Scientist: A tyrosine sits on a helix in the middle of this site, with several binder side chains gathered around it. The target is a putative bacterial toxin-antitoxin system toxin component of the PIN family.

Its sequence is: MLIVLDTSVLVAAMRSRSGASHHLLRQLPSPKFRPALSVALYMEWQAVLTRPEHVPAGVDVAQMQGFLRYLASLAHLQDVYYLWRPFLRDADDDMVLECAVASASRYIITHNTRDFRGTSAFGIQALTPAEFLNLLESTP

The 65-residue minibinder starts as: MLTEEEIDKLYDEAIKKLQNVEDEVEVFGKFFGYDEEKKKIAKQVVKKRDELKEFLKKVIKAYRR

Co-folded model of the target and the binder:
């Protein structure tokens, strides 16, 4: 199945090796799910994950950029045409939702599910990493 | 505004400075604790170089417009 990873999931995965975000990312590549990725989302990942406060000890910025390129190599690379009508949402949330709609992704994975209330109108459900991991365990 | 040739040149210059994707699997595997079987599977998955190249050229174009 296709999912979209919000930037908050990547930040949390790099910050803690014991959290649900970390456990989710270590499953990649997975036979059960695949991230969908747009140009706009990749640019957001690069802007956020290369900040000094988000680069973990023992990893430099060049390695972080390489890590993000590795994730892109695993992803379903989705072209997104931005329509004026979706611009009413927050820019960061809009790019995640637009990627999910364009790719027909079933889930948006985020630590901020409140920011994605109403995505069910598009047939897309926002889940935390922990909720998604539980869903994967109940799926063959 | 950049031409497609200028974008290709910027991409080629960027790729010369980067390790191949297999080296990046080693970094990801070290950080996330992949065993050797997982690393092998990951390296097989990332062999789709043409799609990634076209995607990264679109990223360069988006930064440079």
């Amino acid at each position: 199945m296709l999912i979209v990873l919000d930037t908050s999931v990547l930040v949390a995965a790099m910050r803690s090796r014991s959290g649900a975000s970390h456990h989710l990312l270590r499953q990649l590549p997975s036979p059960k799910f695949r991230p969908a990725l747009s140009v706009a989302l990749y640019m957001e990942w690069q802007a956020v994950l290369t900040r000094p406060e988000h680069v973990p000890a023992g990893v430099d910025v060049a390695q972080m950029q390489g890590f993000l390129r590795y994730l892109a190599s695993l992803a379903h690379l989705q072209d997104v045409y931005y329509l004026w009508r979706p611009f009413l949402r927050d820019a960061d949330d809009d790019m995640v939702l637009e990627c999910a709609v364009a790719s027909a992704s079933r889930y948006i994975i985020t630590h901020n599910t409140r920011d994605f209330r109403g995505t069910s109108a598009f047939g897309i459900q926002a889940l935390t990493p922990a909720e998604f991991l539980n869903l994967l365990e109940s799926t063959p | 505004m950049l031409t497609e040739e200028e974008i290709d040149k910027l991409y080629d210059e960027a790729i010369k400075k980067l390790q191949n994707v297999e080296d990046e699997v080693e970094v990801f595997g070290k950080f996330f604790g992949y065993d050797e079987e997982k690393k092998k599977i990951a390296k097989q998955v990332v062999k789709k170089r043409d799609e990634l190249k076209e995607f990264l050229k679109k990223v360069i174009k988006a930064y440079r417009r």

How do they meet?

Colleague: Every structure and binding effect here comes from computation, not measurement. That tyrosine is the target's Tyr70, which is surrounded by the binder's first two helices and their connecting loop. The binder's third helix lies across the target's Val39, Tyr42 and Leu77. Each variant is compared with its parent, the best design so far.

Scientist: What happens with aspartate in place of Glu24 and methionine in place of Leu56 in the binder?

Colleague: Predicted binding is improved, and both are carried forward. In helix 1, Asp24 keeps the salt bridge to the target's Arg69 and the contact with Gly66, but stops packing against the arginine. In helix 3, Met56 touches the target's Tyr42 as leucine does. This variant cannot separate their contributions.

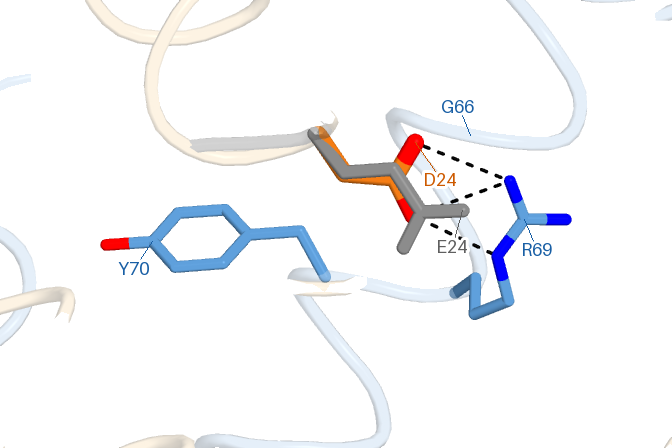
Aspartate (orange) in place of Glu24 (gray), with the target's Gly66, Arg69 and Tyr70 in blue. These views use one predicted model apiece and draw its polar contacts as dashes; the text counts only contacts that most of the models share.

Scientist: And serine in place of Phe32, with tryptophan in place of Phe55?

Colleague: A large predicted loss, with no reliable placement of the binder. The parent's Phe32 nestles among the target's Met14, Leu25 and Phe67, and its Phe55 among the target's Leu37, Val39 and Tyr42. Serine may leave a cavity, while tryptophan may crowd its neighbors.

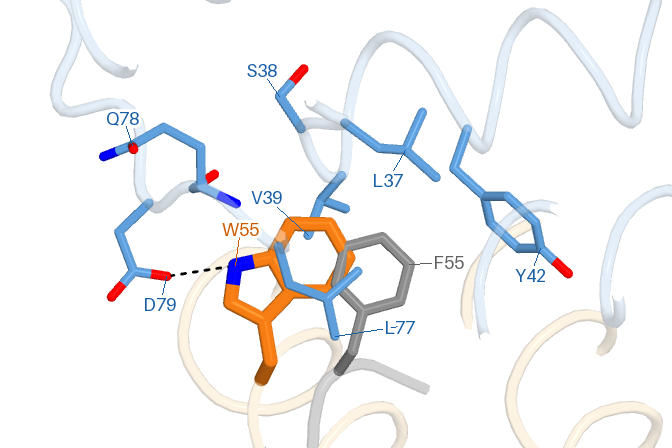
Tryptophan in place of Phe55, near the target's Leu37, Val39, Tyr42 and Leu77.

Scientist: What about glutamate in place of Asp24?

Colleague: The modelled interaction gets weaker. Either acid contacts the target's Gly66 and pairs with Arg69, so the contacts don't explain it. With Met56 still present, though, this isolates a preference for aspartate.

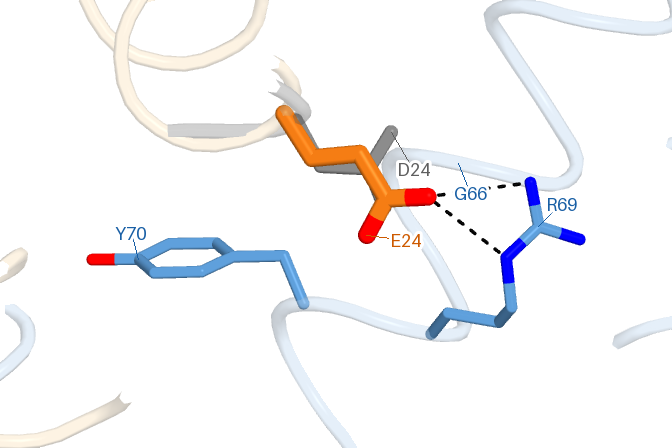
Glutamate in place of Asp24, beside the target's Gly66, Arg69 and Tyr70.

Scientist: Glutamate in place of Lys61?

Colleague: Predicted binding is essentially unchanged, so the parent stays. Neither side chain at this helix 3 position holds a contact with the target.

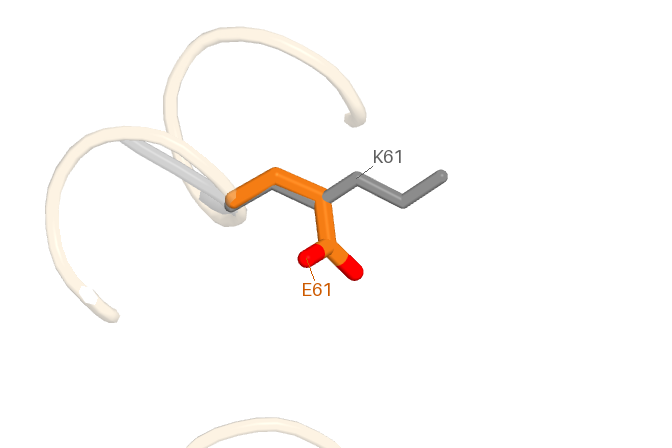
Glutamate in place of Lys61, with no target residue nearby.

Scientist: How does leucine in place of Val21 fare?

Colleague: It is computed to be favorable and joins the parent. Valine in helix 1 touches the target's Arg69; the longer leucine also reaches Ser73, which the binder's Val46 stops touching. Leucine plausibly fills this space better.

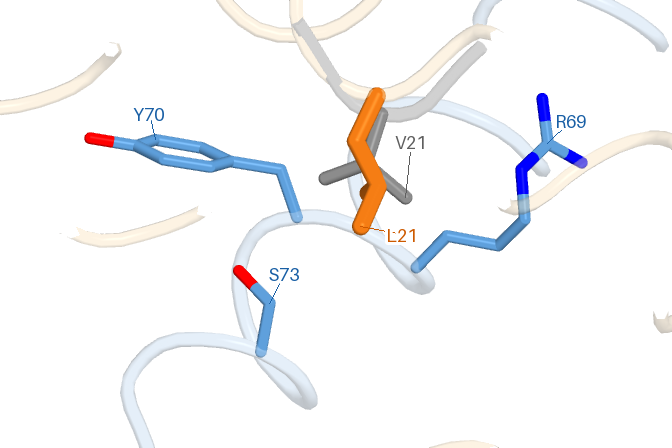
Leucine in place of Val21, with the target's Arg69, Tyr70 and Ser73.

Scientist: Asparagine in place of Phe55?

Colleague: Predicted binding is sharply reduced. The ring lies against the target's Leu37, Ser38, Val39, Tyr42 and Leu77, whereas asparagine reaches only Leu77. The binder's Lys58 also loses its salt bridge to the target's Asp79. A small polar group seems a poor match for this largely hydrophobic patch.

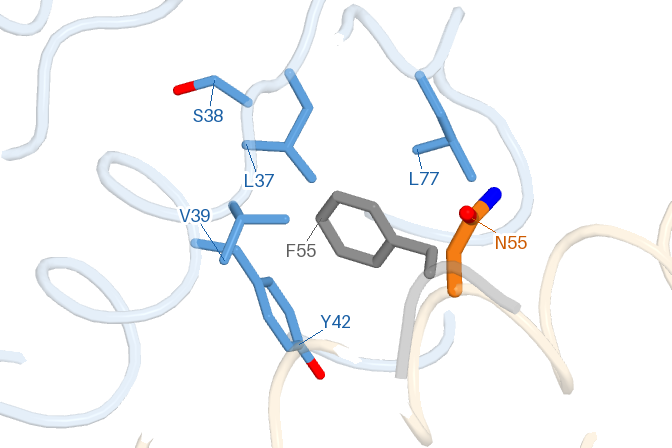
Asparagine in place of Phe55, with the target's Leu37, Val39, Tyr42 and Leu77.

Scientist: What does methionine in place of Phe28 do?

Colleague: It brings a predicted loss. This helix 1 residue still meets the target's Phe67 and Tyr70 but no longer Leu71. Neighboring binder residues lose contacts too, despite additions in the other helices. The flat ring may organize this cluster better than a flexible chain.

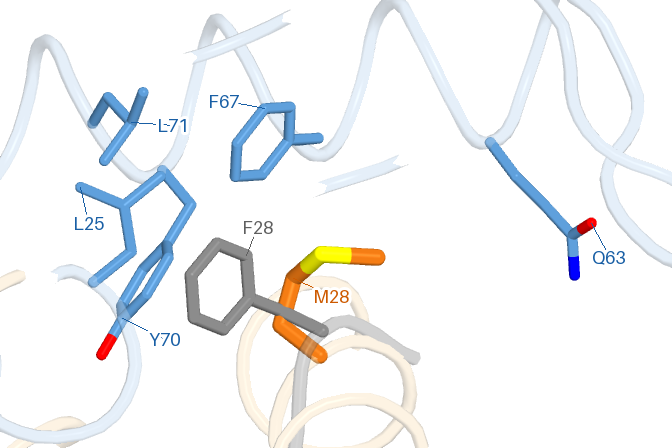
Methionine in place of Phe28, near the target's Phe67, Tyr70 and Leu71.

Scientist: Lysine in place of Glu13, together with glutamate in place of Lys17?

Colleague: The modelled interaction gets stronger, and this becomes the parent. In helix 1, Lys17 puts a positive charge beside the target's Arg69, whereas Glu17 forms a salt bridge with it. Position 13 has no stable target contact either way. Turning repulsion into attraction is a plausible reason, though neither mutation is isolated.

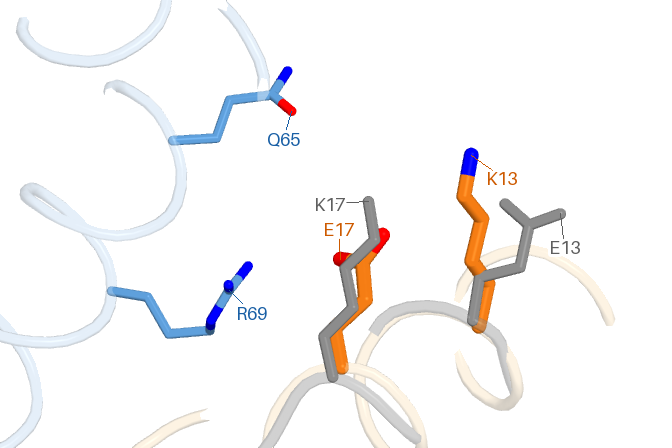
Glutamate in place of Lys17 and lysine in place of Glu13, with the target's Gln65 and Arg69.

Scientist: And glutamate in place of Lys40, with asparagine in place of Arg49?

Colleague: The pair is computed to be unfavorable. Position 40, in helix 2, stays off the target. Asn49, in helix 3, gains packing with the target's Ser73 and a hydrogen bond to its backbone, so the contacts leave the loss unexplained.

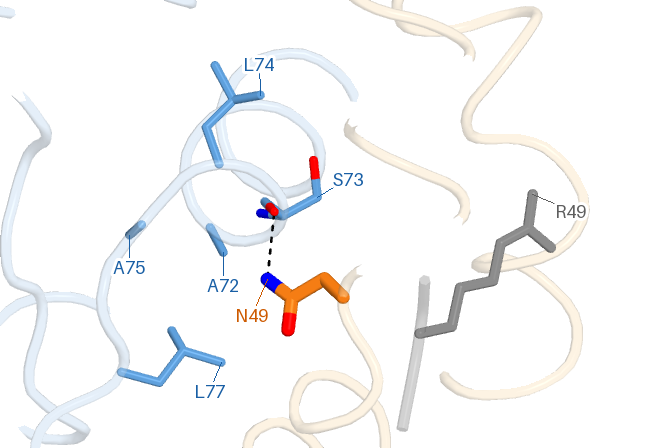
Asparagine in place of Arg49, with the old binder overlaid on the new pose, near the target's Ala72, Ser73 and Leu74.

Scientist: Leucine in place of Val27, plus glycine in place of Lys48?

Colleague: Predicted binding is reduced. Leu27 in helix 1 still touches the target's Gln63, but both it and the binder's Phe32 lose the target's Phe67. Position 48 has no lasting target contact, although glycine could loosen its loop. Either mutation might be responsible.

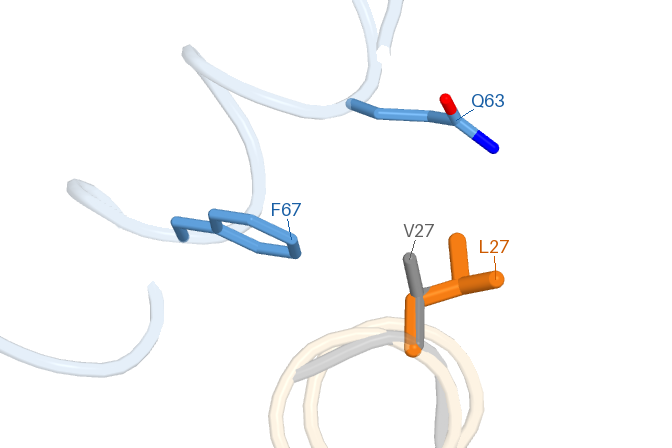
Leucine in place of Val27, beside the target's Gln63 and Phe67.

Scientist: What about histidine in place of Phe28 and alanine in place of Leu52?

Colleague: The modelled interaction gets much weaker. Histidine keeps the target's Phe67, Tyr70 and Leu71 as partners but brings polarity among them, and the binder's Phe32 loses Phe67. In helix 3, Ala52 retains the target's Ser73 but not Ala72. Both mutations could erode hydrophobic packing.

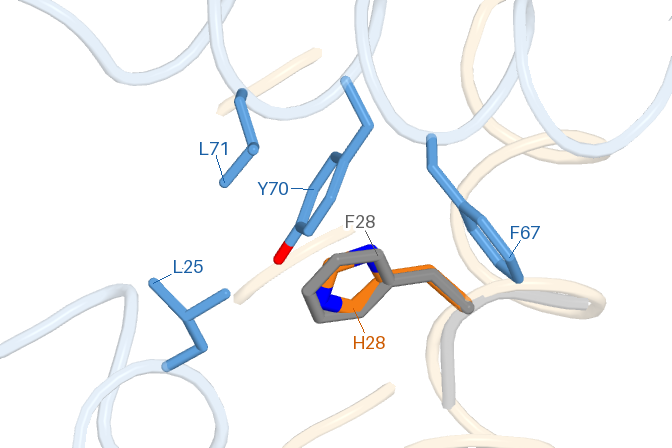
Histidine in place of Phe28, among the target's Leu25, Phe67, Tyr70 and Leu71.

Scientist: Glutamate in place of Gln19?

Colleague: It is computed to be about neutral and isn't kept. Neither residue at this helix 1 position engages the target. The binder's Glu17 stops packing against the target's Arg69, but their salt bridge remains.

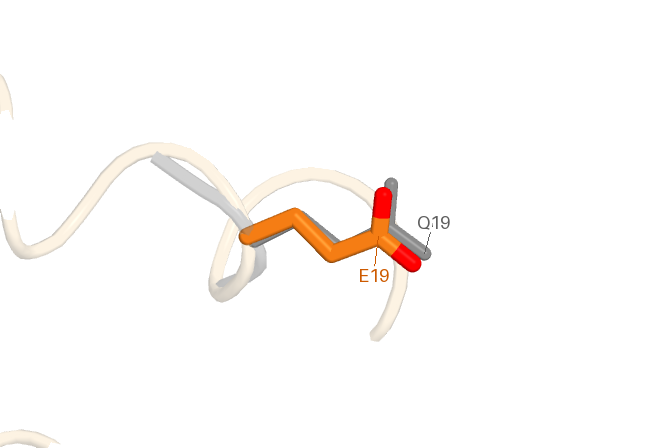
Glutamate in place of Gln19, with no target residue close enough to show.

Scientist: Leucine in place of both Tyr34 and Phe55?

Colleague: Predicted binding is greatly reduced, and the binder's position becomes uncertain. In the parent's loop, Tyr34 hydrogen-bonds to the target's Tyr70 and Leu28 backbone. Leucine's side chain cannot do that, and at 55 it offers less surface than the ring. Their shares of the loss are unknown.

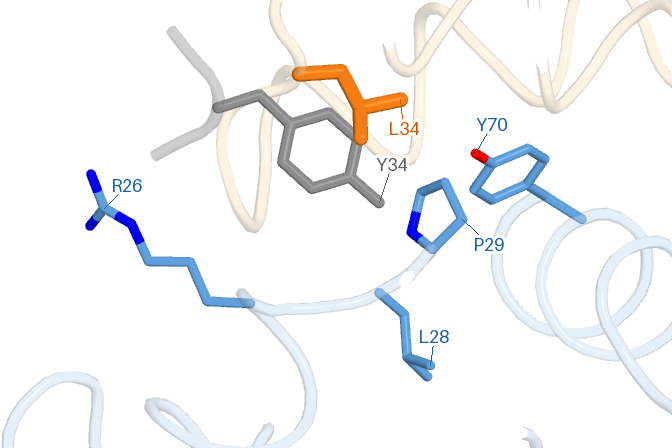
Leucine in place of Tyr34, near the target's Arg26, Leu28, Pro29 and Tyr70.

Scientist: How about tryptophan in place of Val46?

Colleague: That is computed to be strongly unfavorable. Valine in helix 2 rests against the target's Tyr70, while tryptophan finds no consistent contact. It is probably too bulky for that space.

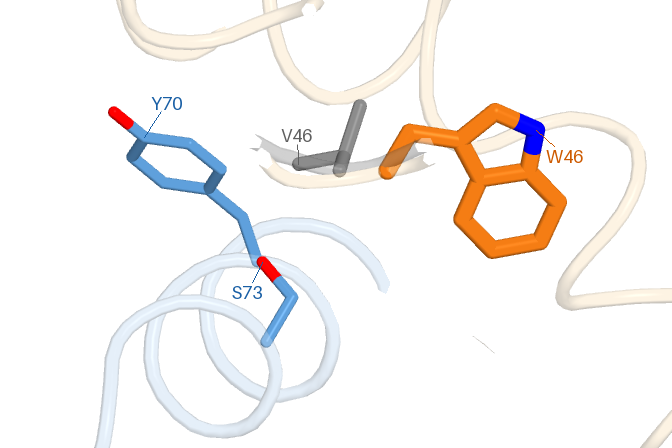
Tryptophan in place of Val46, with the target's Tyr70 and Ser73.

Scientist: Glutamate in place of Lys40, by itself?

Colleague: The modelled interaction stays about the same, with neither residue engaging the target, and the parent stands. This points to Asn49 as the likely cause of the earlier pair's loss, despite its hydrogen bond.

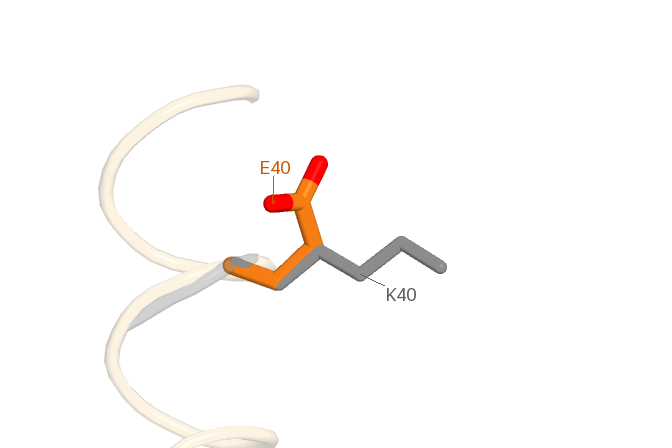
Glutamate in place of Lys40, with no target residue in range.

Scientist: Tyrosine in place of Leu52?

Colleague: The predicted loss is large. Tyrosine keeps the target's Ala72 and Ser73 and adds Arg69, so the contacts alone don't account for it. The bigger, stiffer side chain may strain the fit.

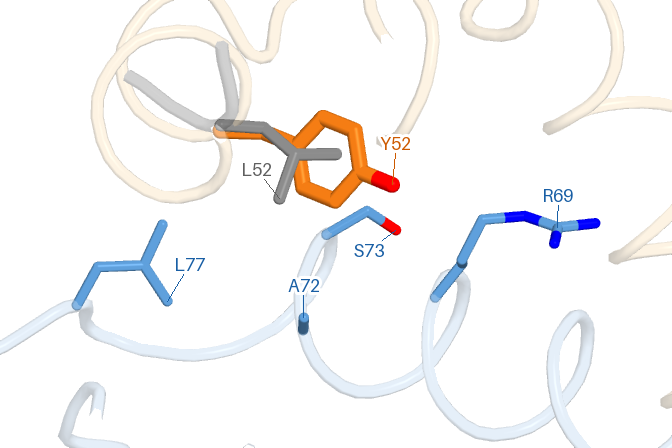
Tyrosine in place of Leu52, beside the target's Arg69, Ala72 and Ser73.

Scientist: Asparagine in place of Gly33, with valine in place of Phe55?

Colleague: Together they are computed to be highly unfavorable. The loop glycine only grazes the target's Arg26, and Asn33 makes a backbone hydrogen bond to it. But Val55 holds none of the ring's contacts, and the binder's Glu17 loses its salt bridge to the target's Arg69. That fits a need for Phe55, without clearing Asn33.

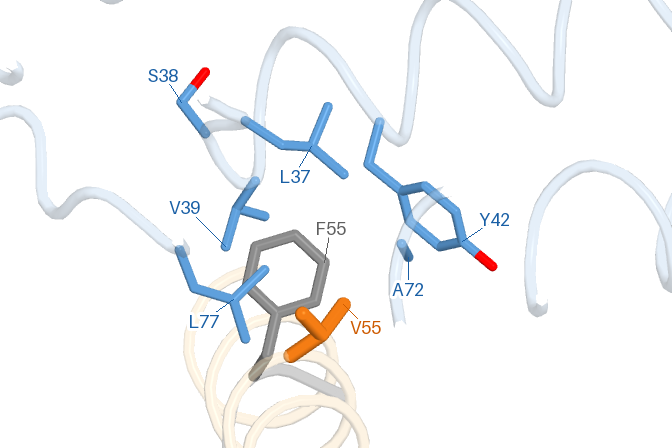
Valine in place of Phe55, with the target's Leu37, Val39, Tyr42 and Leu77.

Scientist: What of glutamate in place of Asp24 and phenylalanine in place of Tyr34?

Colleague: The modelled interaction gets far weaker. Glu24 keeps aspartate's contacts. Phe34 still touches the target's Arg26 but, lacking the hydroxyl, loses the hydrogen bonds to Leu28 and Tyr70. Both it and the binder's Phe28 stop packing against Tyr70. Glu24 alone costs less in an earlier parent, suggesting the hydroxyl matters too.

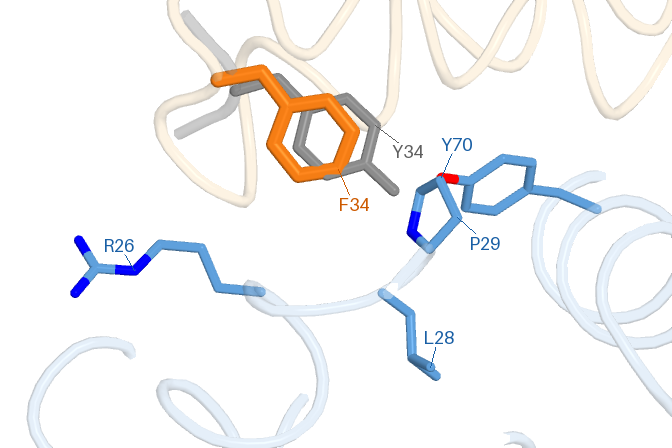
Phenylalanine in place of Tyr34, near the target's Arg26, Leu28 and Tyr70.

Scientist: Leucine in place of both Asp24 and Lys38?

Colleague: A large predicted loss, with no dependable bound arrangement. The parent's Asp24 pairs with the target's Arg69, and its Lys38, in helix 2, hydrogen-bonds to the target's backbone at Gln27 and Pro29. Leucine can do neither job, which may explain the result.

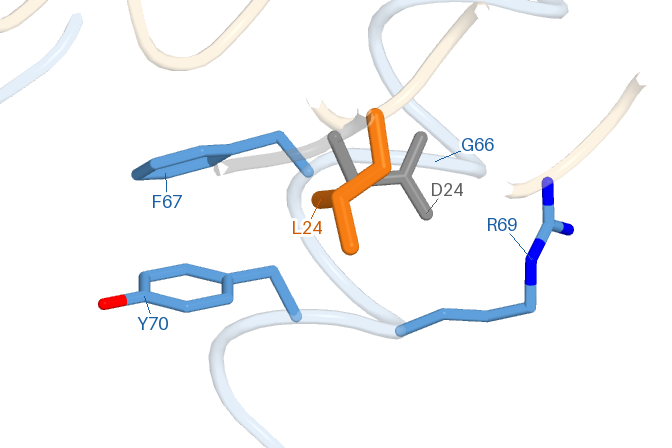
Leucine in place of Asp24, with the target's Gly66, Arg69 and Tyr70.

Scientist: Which design comes out best overall?

Colleague: The one carrying Lys13, Glu17, Leu21, Asp24 and Met56. Its predicted binding is greatly improved over the start, and its interface is modelled with confidence.

Its sequence is: MLTEEEIDKLYDKAIKELQNLEDDVEVFGKFFGYDEEKKKIAKQVVKKRDELKEFMKKVIKAYRR

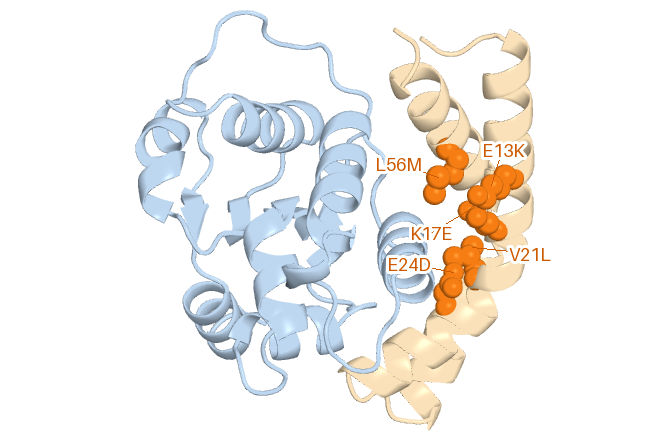
The final complex, with the target pale blue, the binder pale orange and side chains that differ from the start as orange spheres.

Scientist: So what does this target want from a binder?

Colleague: The predictions favor an aromatic core. The binder's Phe28, Phe31 and Phe32 gather around the target's Phe67, while its Phe55 covers the target's Leu37, Val39, Tyr42 and Leu77. Of these, only Phe28 and Phe55 are supported by single mutations. Around the target's Arg69, they favor aspartate at binder position 24, leucine at 21 and probably glutamate at 17. Paired mutations also suggest keeping the binder's Tyr34 and Lys38, which hydrogen-bond to the target's backbone.

They disfavor bulky rings at binder positions 46 and 52, small or polar substitutes for the anchoring phenylalanines, and probably a positive charge beside the target's Arg69. Adding negative charge away from the interface, at binder positions 19, 40 or 61, leaves predicted binding about where it is.